# A nanobody against photoactive yellow protein

An aspartate on a helix of photoactive yellow protein, a bacterial blue-light sensor, met the starting nanobody in two ways: through hydrogen bonds to the binder's backbone and through a salt bridge. The structures and outcomes described here all came from computation, and no affinity was measured.

Target sequence: MEMIKFGQDDIENAMADMGDAQIDDLAFGAIQLDETGTILAYNAAEGELTGRSPQDVIGKNFFKDIAPCTDTEEFGGRFREGVANGDLNAMFEYVFDYQMQPTKVKVHMKRAITGDSYWIFVKRV

Starting nanobody: QVQLVESGGGLVQPGRSLRLSCAASGYTVSRRVMAWYRQAPGKQRELVASITSDGRTKYADSVKGRFTISRDNGKNTVYLQMNSLKPEDTAVYYCNVIGSPYWGQGTQVTVSS

Modelled complex:
């Protein structure tokens, strides 16, 4: 049974208490970005979803290097607007398709408690 | 439990070298952007150096060419080699996982003639 649920209201507080093993145990993808989209964390569930190894993506840019299909108004635009406003909390559906089988997902974007980083949570629909 | 433990600080004369170590628990250093920060009395904490999982590094302008960040994935440890130390480098040095709220206790570096 999962301790943390996709989309829960206080997910950013729950994430702050977790080390890498706990984040890898989540049943959904978790990506942490800085304000420019640099990948700070990338869990095992996201790696299984996208076919990418977590250690190969850390420090690369999510929108430019790893998931250019997300550099759109609907995904990247929401992220950048939320960063600019200091108020990122968005939930929507999207299709990931860059160098992977097209996969429909539900996305939850949430500002992390550090204030200068941002979570992207992903589950298959 | 997440833990970061810095060591290797000390009192040294200008021009000398020190090597700082950061032992990490709960984080895998090869899967994170690891960083060194420093904080001098009365100043804000500032980024000194960072290293990505694929080994790309960044440095503050004030330390470029003198400091080198590195890591040993087998020991889950990050290092800061500090050469040509100056009085202006005097500070408490902290390691941190970028994006994490956890900080170690830091290690004091004092450069004084």
């Amino acid at each position: 049974m999962e301790m943390i649920k996709f989309g829960q209201d206080d997910i950013e507080n729950a994430m702050a208490d977790m080390g890498d093993a706990q984040i890898d145990d989540l049943a959904f993808g978790a990506i942490q970005l800085d304000e420019t989209g640099t990948i700070l964390a990338y869990n095992a569930a996201e790696g299984e979803l996208t076919g990418r190894s977590p250690q190969d993506v850390i420090g690369k840019n999510f929108f430019k290097d790893i998931a250019p299909c997300t550099d759109t108004e609907e995904f990247g635009g929401r992220f950048r607007e939320g960063v600019a406003n200091g108020d990122l909390n968005a939930m929507f559906e999207y299709v990931f398709d860059y160098q992977m089988q097209p996969t429909k997902v539900k996305v939850h974007m949430k500002r992390a408690i550090t204030g200068d980083s941002y979570w992207i949570f992903v589950k298959r629909v | 439990q997440v833990q970061l433990v810095e060591s290797g600080g000390g009192l040294v004369q200008p021009g000398r070298s020190l090597r700082l170590s950061c032992a990490a628990s709960g984080y895998t250093v090869s899967r994170r952007v690891m960083a060194w920060y420093r904080q001098a009395p009365g100043k804000q904490r500032e980024l000194v150096a960072s290293i990505t999982s694929d080994g790309r590094t960044k440095y503050a302008d004030s330390v470029k060419g003198r400091f080198t960040i590195s890591r040993d994935n087998g020991k889950n440890t990050v290092y800061l080699q500090m050469n040509s130390l100056k009085p202006e480098d005097t500070a408490v040095y902290y390691c941190n996982v970028i994006g994490s709220p956890y900080w170690g206790q830091g290690t004091q570096v004092t450069v004084s003639s």

Residues are numbered sequentially along each chain, without an antibody numbering scheme. The aspartate was target D20, held by G26, T28 and R32 of the binder's first complementarity-determining loop, CDR1. CDR2 lay against target Q55, I58 and G59, while CDR3 reached target Q32, L40, I113 and T114. Each mutant was made from the running best and compared with it.

## Contacts across the three loops

The first mutant combined R56S in CDR2 with I98K in CDR3, and predicted affinity rose. R56 had hydrogen-bonded to the backbone of target G59, whereas serine made no lasting contact. I98 had packed against target L40, whereas lysine only grazed L40 and Q32. These diminished contacts do not explain the gain, and neither mutation can be credited alone. Both entered the running best.

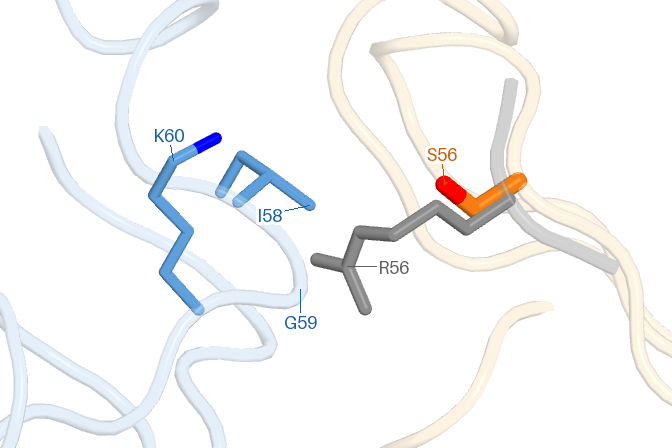
R56S near target I58, G59 and K60, with the old side chain gray, the new one orange and target residues blue. Throughout, dashed lines are the polar contacts of just the one model drawn; the text follows the consensus of the predictions, so the two can differ.

S53G in CDR2 with K98P in CDR3 was predicted to be strongly deleterious. The mutant could not be placed reliably on the target. S53 had packed against target I58 and hydrogen-bonded to the backbone of Q55 and I58. Glycine has no hydroxyl for such bonds, and proline may have distorted CDR3 where K98 had brushed the target.

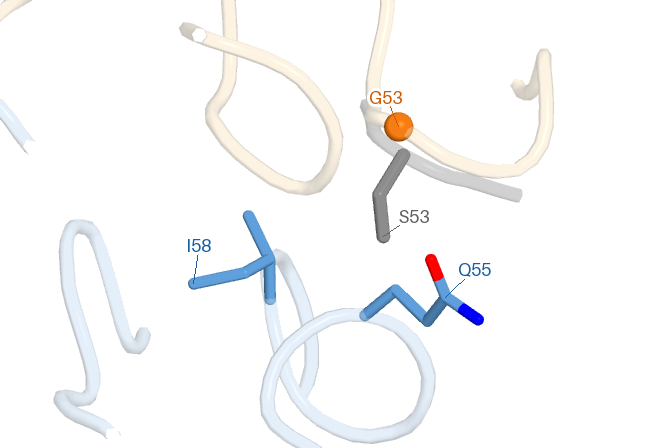
S53G near target Q55 and I58, with the mutant laid onto the earlier design's pose.

With T28K in CDR1 and G99S in CDR3, predicted affinity fell sharply, and no dependable binding mode emerged. Both original residues had bonded through their backbones, T28 to target D20 and G99 to target Q32. Such bonds need precise positioning, which either larger side chain might have disturbed.

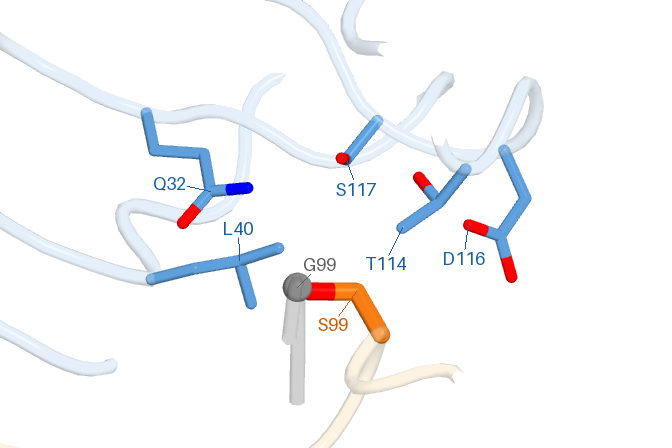
G99S near target Q32, L40, T114, D116 and S117.

R31I in CDR1 was predicted to be roughly neutral. Arginine had formed a salt bridge with target D24 and a hydrogen bond to the backbone of Y42. Isoleucine instead packed against target P54 and Q55, apparently making up for the lost polar contacts. The running best kept R31.

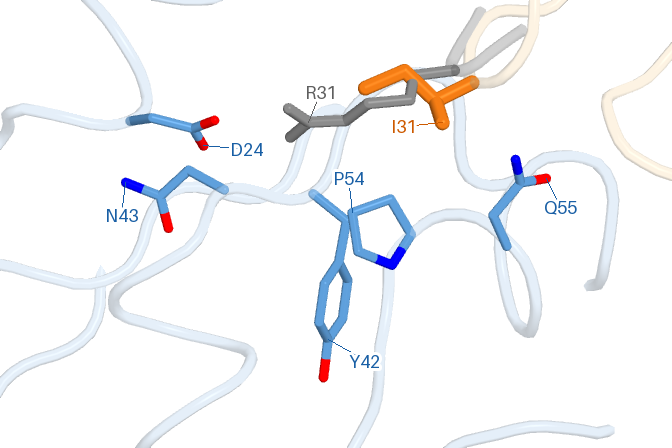
R31I among target D24, Y42, N43, P54 and Q55.

## The CDR3 loop

P101F with Y102L lowered predicted affinity greatly and left the docking uncertain. P101 had rested on target I113 and T114, and Y102 had hydrogen-bonded to target D17. Phenylalanine is bulkier than proline and lacks its backbone constraint, while leucine's side chain cannot hydrogen-bond. Either change could have been responsible.

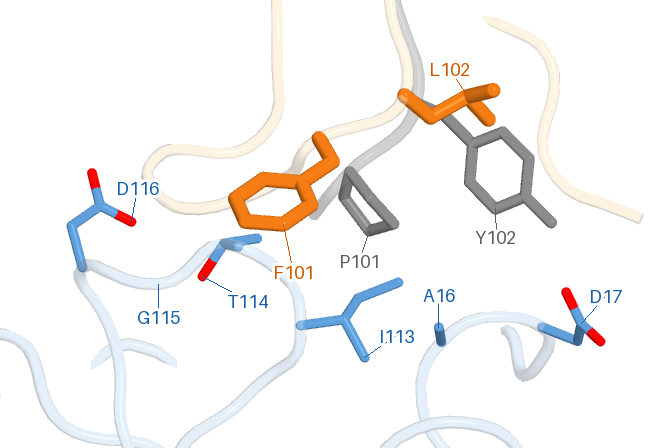
P101F and Y102L near target A16, D17 and I113 to D116, with the mutant laid onto the earlier design's pose.

The pair G99A and S100N was predicted to be highly deleterious. No convincing complex was obtained. S100 had only skimmed target T114, but G99 had supplied the backbone bond to target Q32. Even a methyl group may be awkward there, although S100N could also have contributed.

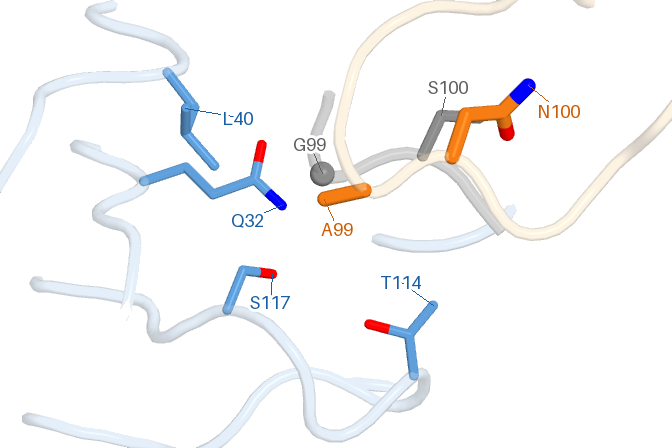
G99A and S100N near target Q32, L40, T114 and S117.

For S100T with Y102F, predicted affinity fell steeply, again without a reliable pose. Phenylalanine lacked the tyrosine hydroxyl available to bond with target D17, and threonine added a branch beside target T114. The result was consistent with a need for a polar side chain at 102, but did not isolate it.

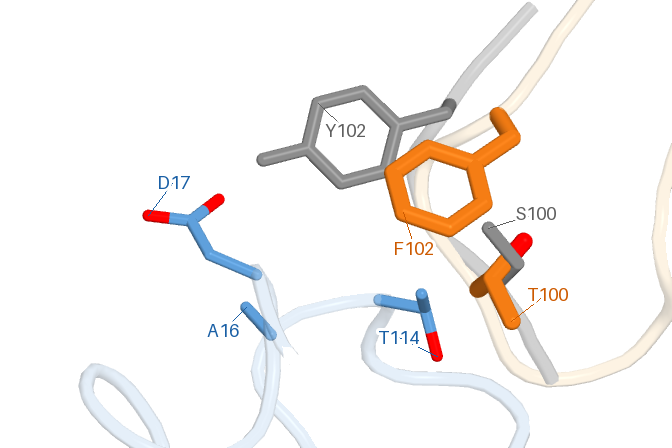
Y102F and S100T near target A16, D17 and T114.

## The CDR1 and CDR2 surfaces

G26V with Y27G, both in CDR1, brought a large fall in predicted affinity. The backbone bond between G26 and target D20 disappeared, as did the light touch of Y27. Binder T28, R31 and S53 also lost hydrogen bonds, to target D20, Y42 and Q55 respectively. A new salt bridge from K98 to target D34 did not compensate, and the spread of changes suggested that the whole binder had shifted.

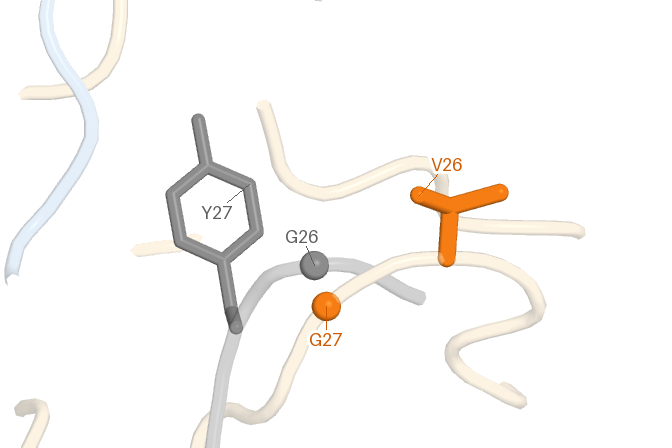
G26V and Y27G, with the old binder laid onto the new pose and no target residue close enough to draw.

T52I in CDR2 was predicted to be beneficial. Threonine had made only marginal contact with target G59 in the running best, whereas isoleucine packed against it. Binder V33 also settled onto target L40. Glycine leaves its backbone exposed, and the larger nonpolar side chain probably covered that surface better. T52I was carried forward.

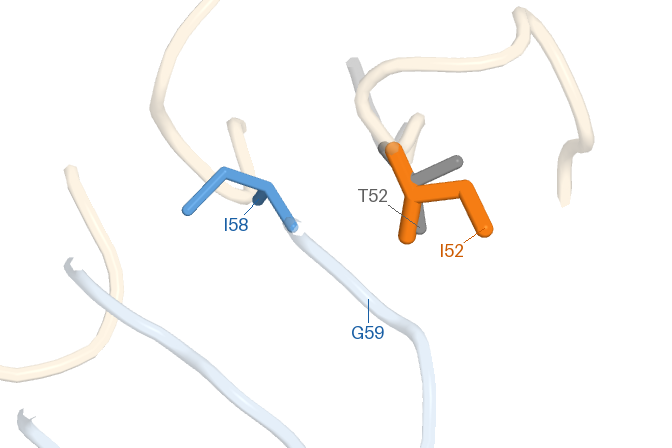
T52I beside target I58 and G59.

## Around target D20 and Q32

When T28I in CDR1 was combined with G99S in CDR3, predicted affinity fell markedly. I28 kept the backbone bond to target D20 and added packing against it, and Y102 gained packing on target D17. S99, however, lost the bond to target Q32 and merely brushed its surroundings, making it the likelier cause.

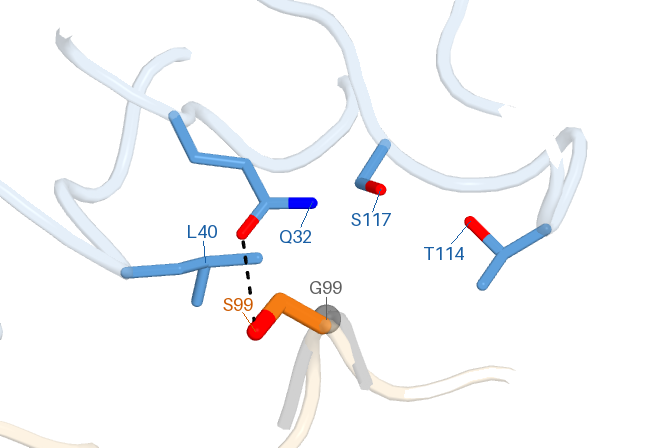
G99S near target Q32, L40, T114 and S117.

G99N with S100E in CDR3 was predicted to be severely deleterious. N99 traded the bond to target Q32 for packing on L40 and a bond to the backbone of D116, while E100 lost serine's slight contact with T114. Binder R32 gained a bond to target Q32, and K98 a salt bridge to target D34, but V33 left target L40 and P101 left target I113. The new polar contacts seemed a poor substitute for the original fit.

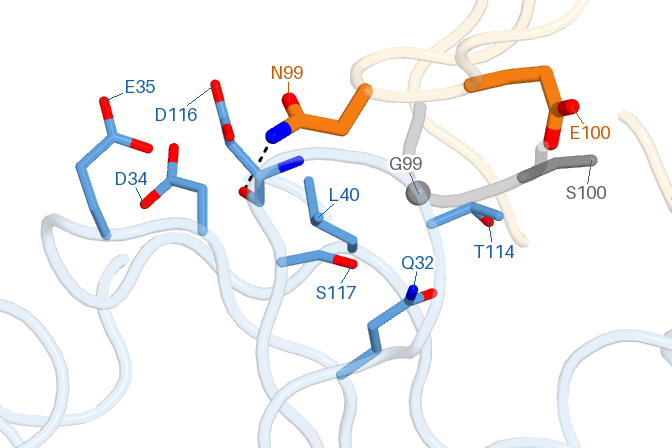
G99N and S100E near target Q32, D34, E35, L40, T114, D116 and S117.

Predicted affinity also fell heavily with R32M in CDR1 and P101M in CDR3. The model found no trustworthy placement. Methionine could supply neither the charge with which R32 had paired with target D20 nor the compact ring that P101 had set against target A16, I113 and T114. The two effects could not be separated.

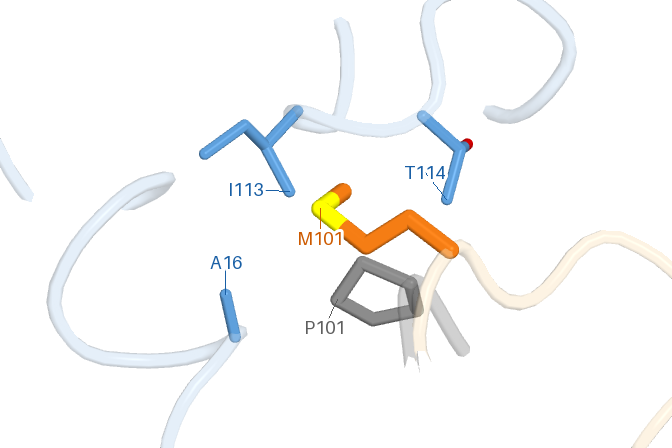
P101M near target A16, I113 and T114, with the mutant laid onto the earlier design's pose.

T28I in CDR1 with Y102N in CDR3 raised predicted affinity. I28 again retained the backbone bond to target D20 and packed against that residue. N102 replaced tyrosine's bond to target D17 with one to the backbone of A16, so the position stayed polar and engaged. Both mutations joined the running best, their separate shares unknown. The result further implicated G99S in the earlier mutant containing T28I.

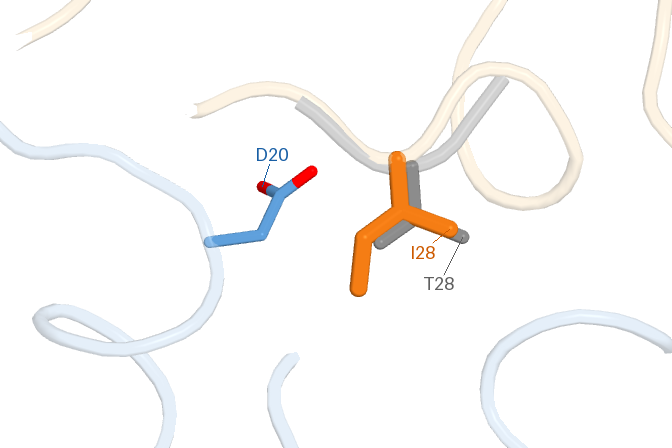
T28I beside target D20.

## Backbone bonds in CDR1 and CDR3

G26S alone, in CDR1, was predicted to be strongly deleterious. Positions 26 and 28 both lost their backbone bonds to target D20, while R31 and S53 lost bonds to target Y42 and I58 respectively. New links from R32 to the backbone of target L40 and from K98 to target D34 did not offset this. As the valine mutant had hinted, the loop probably needed a conformation or close approach that glycine allows.

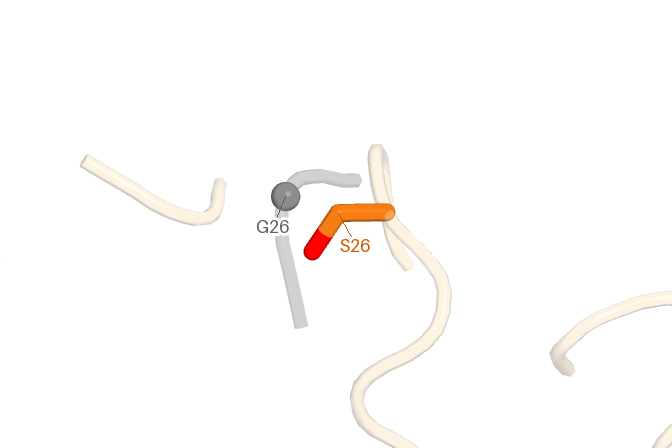
G26S, with the old binder laid onto the new pose and no target residue close enough to draw.

G99W with P101M in CDR3 sent predicted affinity far down. No credible pose remained. Tryptophan may have crowded the backbone bond to target Q32, and flexible methionine may have fitted target A16, I113 and T114 less well than proline.

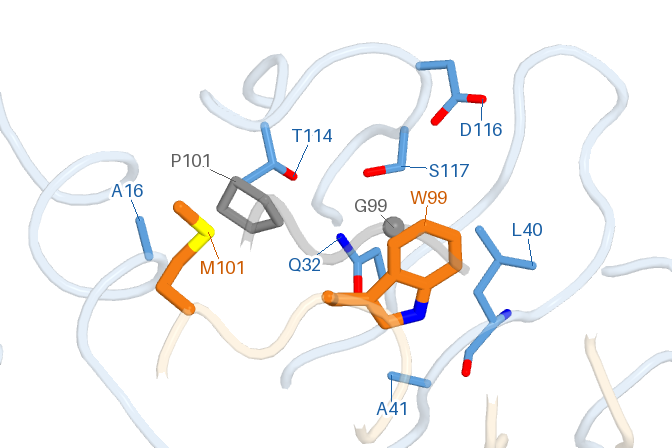
G99W and P101M near target A16, Q32, L40, A41, T114, D116 and S117.

With S30T in CDR1 and G99Q in CDR3, predicted affinity fell substantially. Position 30 stayed peripheral, grazing target I58 as well as Q55. Q99 gave up the bond to target Q32, instead bonding through its backbone to T114 and packing against L40, D116 and S117. Binder Q1 gained a backbone bond to target Q22, but K98 lost its packing on target L40, and P101 on target A16 and I113. The glutamine had probably displaced CDR3.

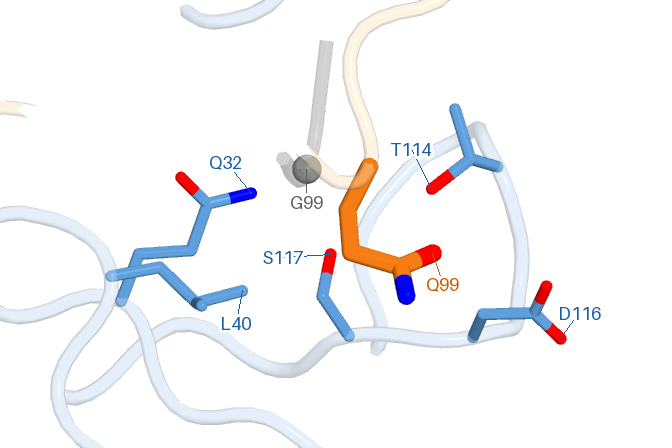
G99Q near target Q32, L40, T114, D116 and S117.

## The interface as a whole

The best design overall carried T28I, T52I, R56S, I98K and Y102N. Its predicted affinity was far above that of the starting nanobody, and its interface was modelled with confidence.

Final nanobody: QVQLVESGGGLVQPGRSLRLSCAASGYIVSRRVMAWYRQAPGKQRELVASIISDGSTKYADSVKGRFTISRDNGKNTVYLQMNSLKPEDTAVYYCNVKGSPNWGQGTQVTVSS

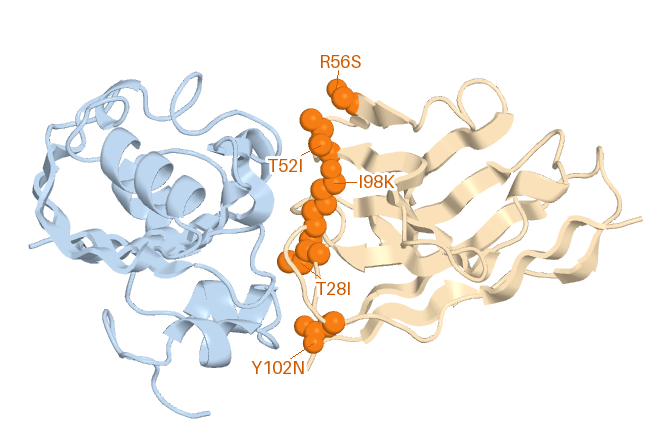
The final complex, with the target pale blue, the binder pale orange and side chains that differ from the start shown as orange spheres.

The predictions favored a close backbone fit, with binder G26 bonded to target D20 and binder G99 to target Q32. Side chains at these positions are best avoided: G26S was deleterious by itself, and so was every mutant at 99, although each carried a second mutation.

Around those anchors, the predictions favored nonpolar packing from I52 on target G59. With less certainty, because they were changed only in pairs, they favored I28 and a positive R32 at target D20, the compact P101 on target A16, I113 and T114, the small polar S53 at the backbone of target Q55 and I58, and a hydrogen-bonding side chain at 102. Position 31 accepted either arginine or isoleucine, and the arginine at 56 was dispensable alongside I98K. New salt bridges or extra packing were not worth pursuing when they came at the cost of the backbone bonds to target D20 and Q32.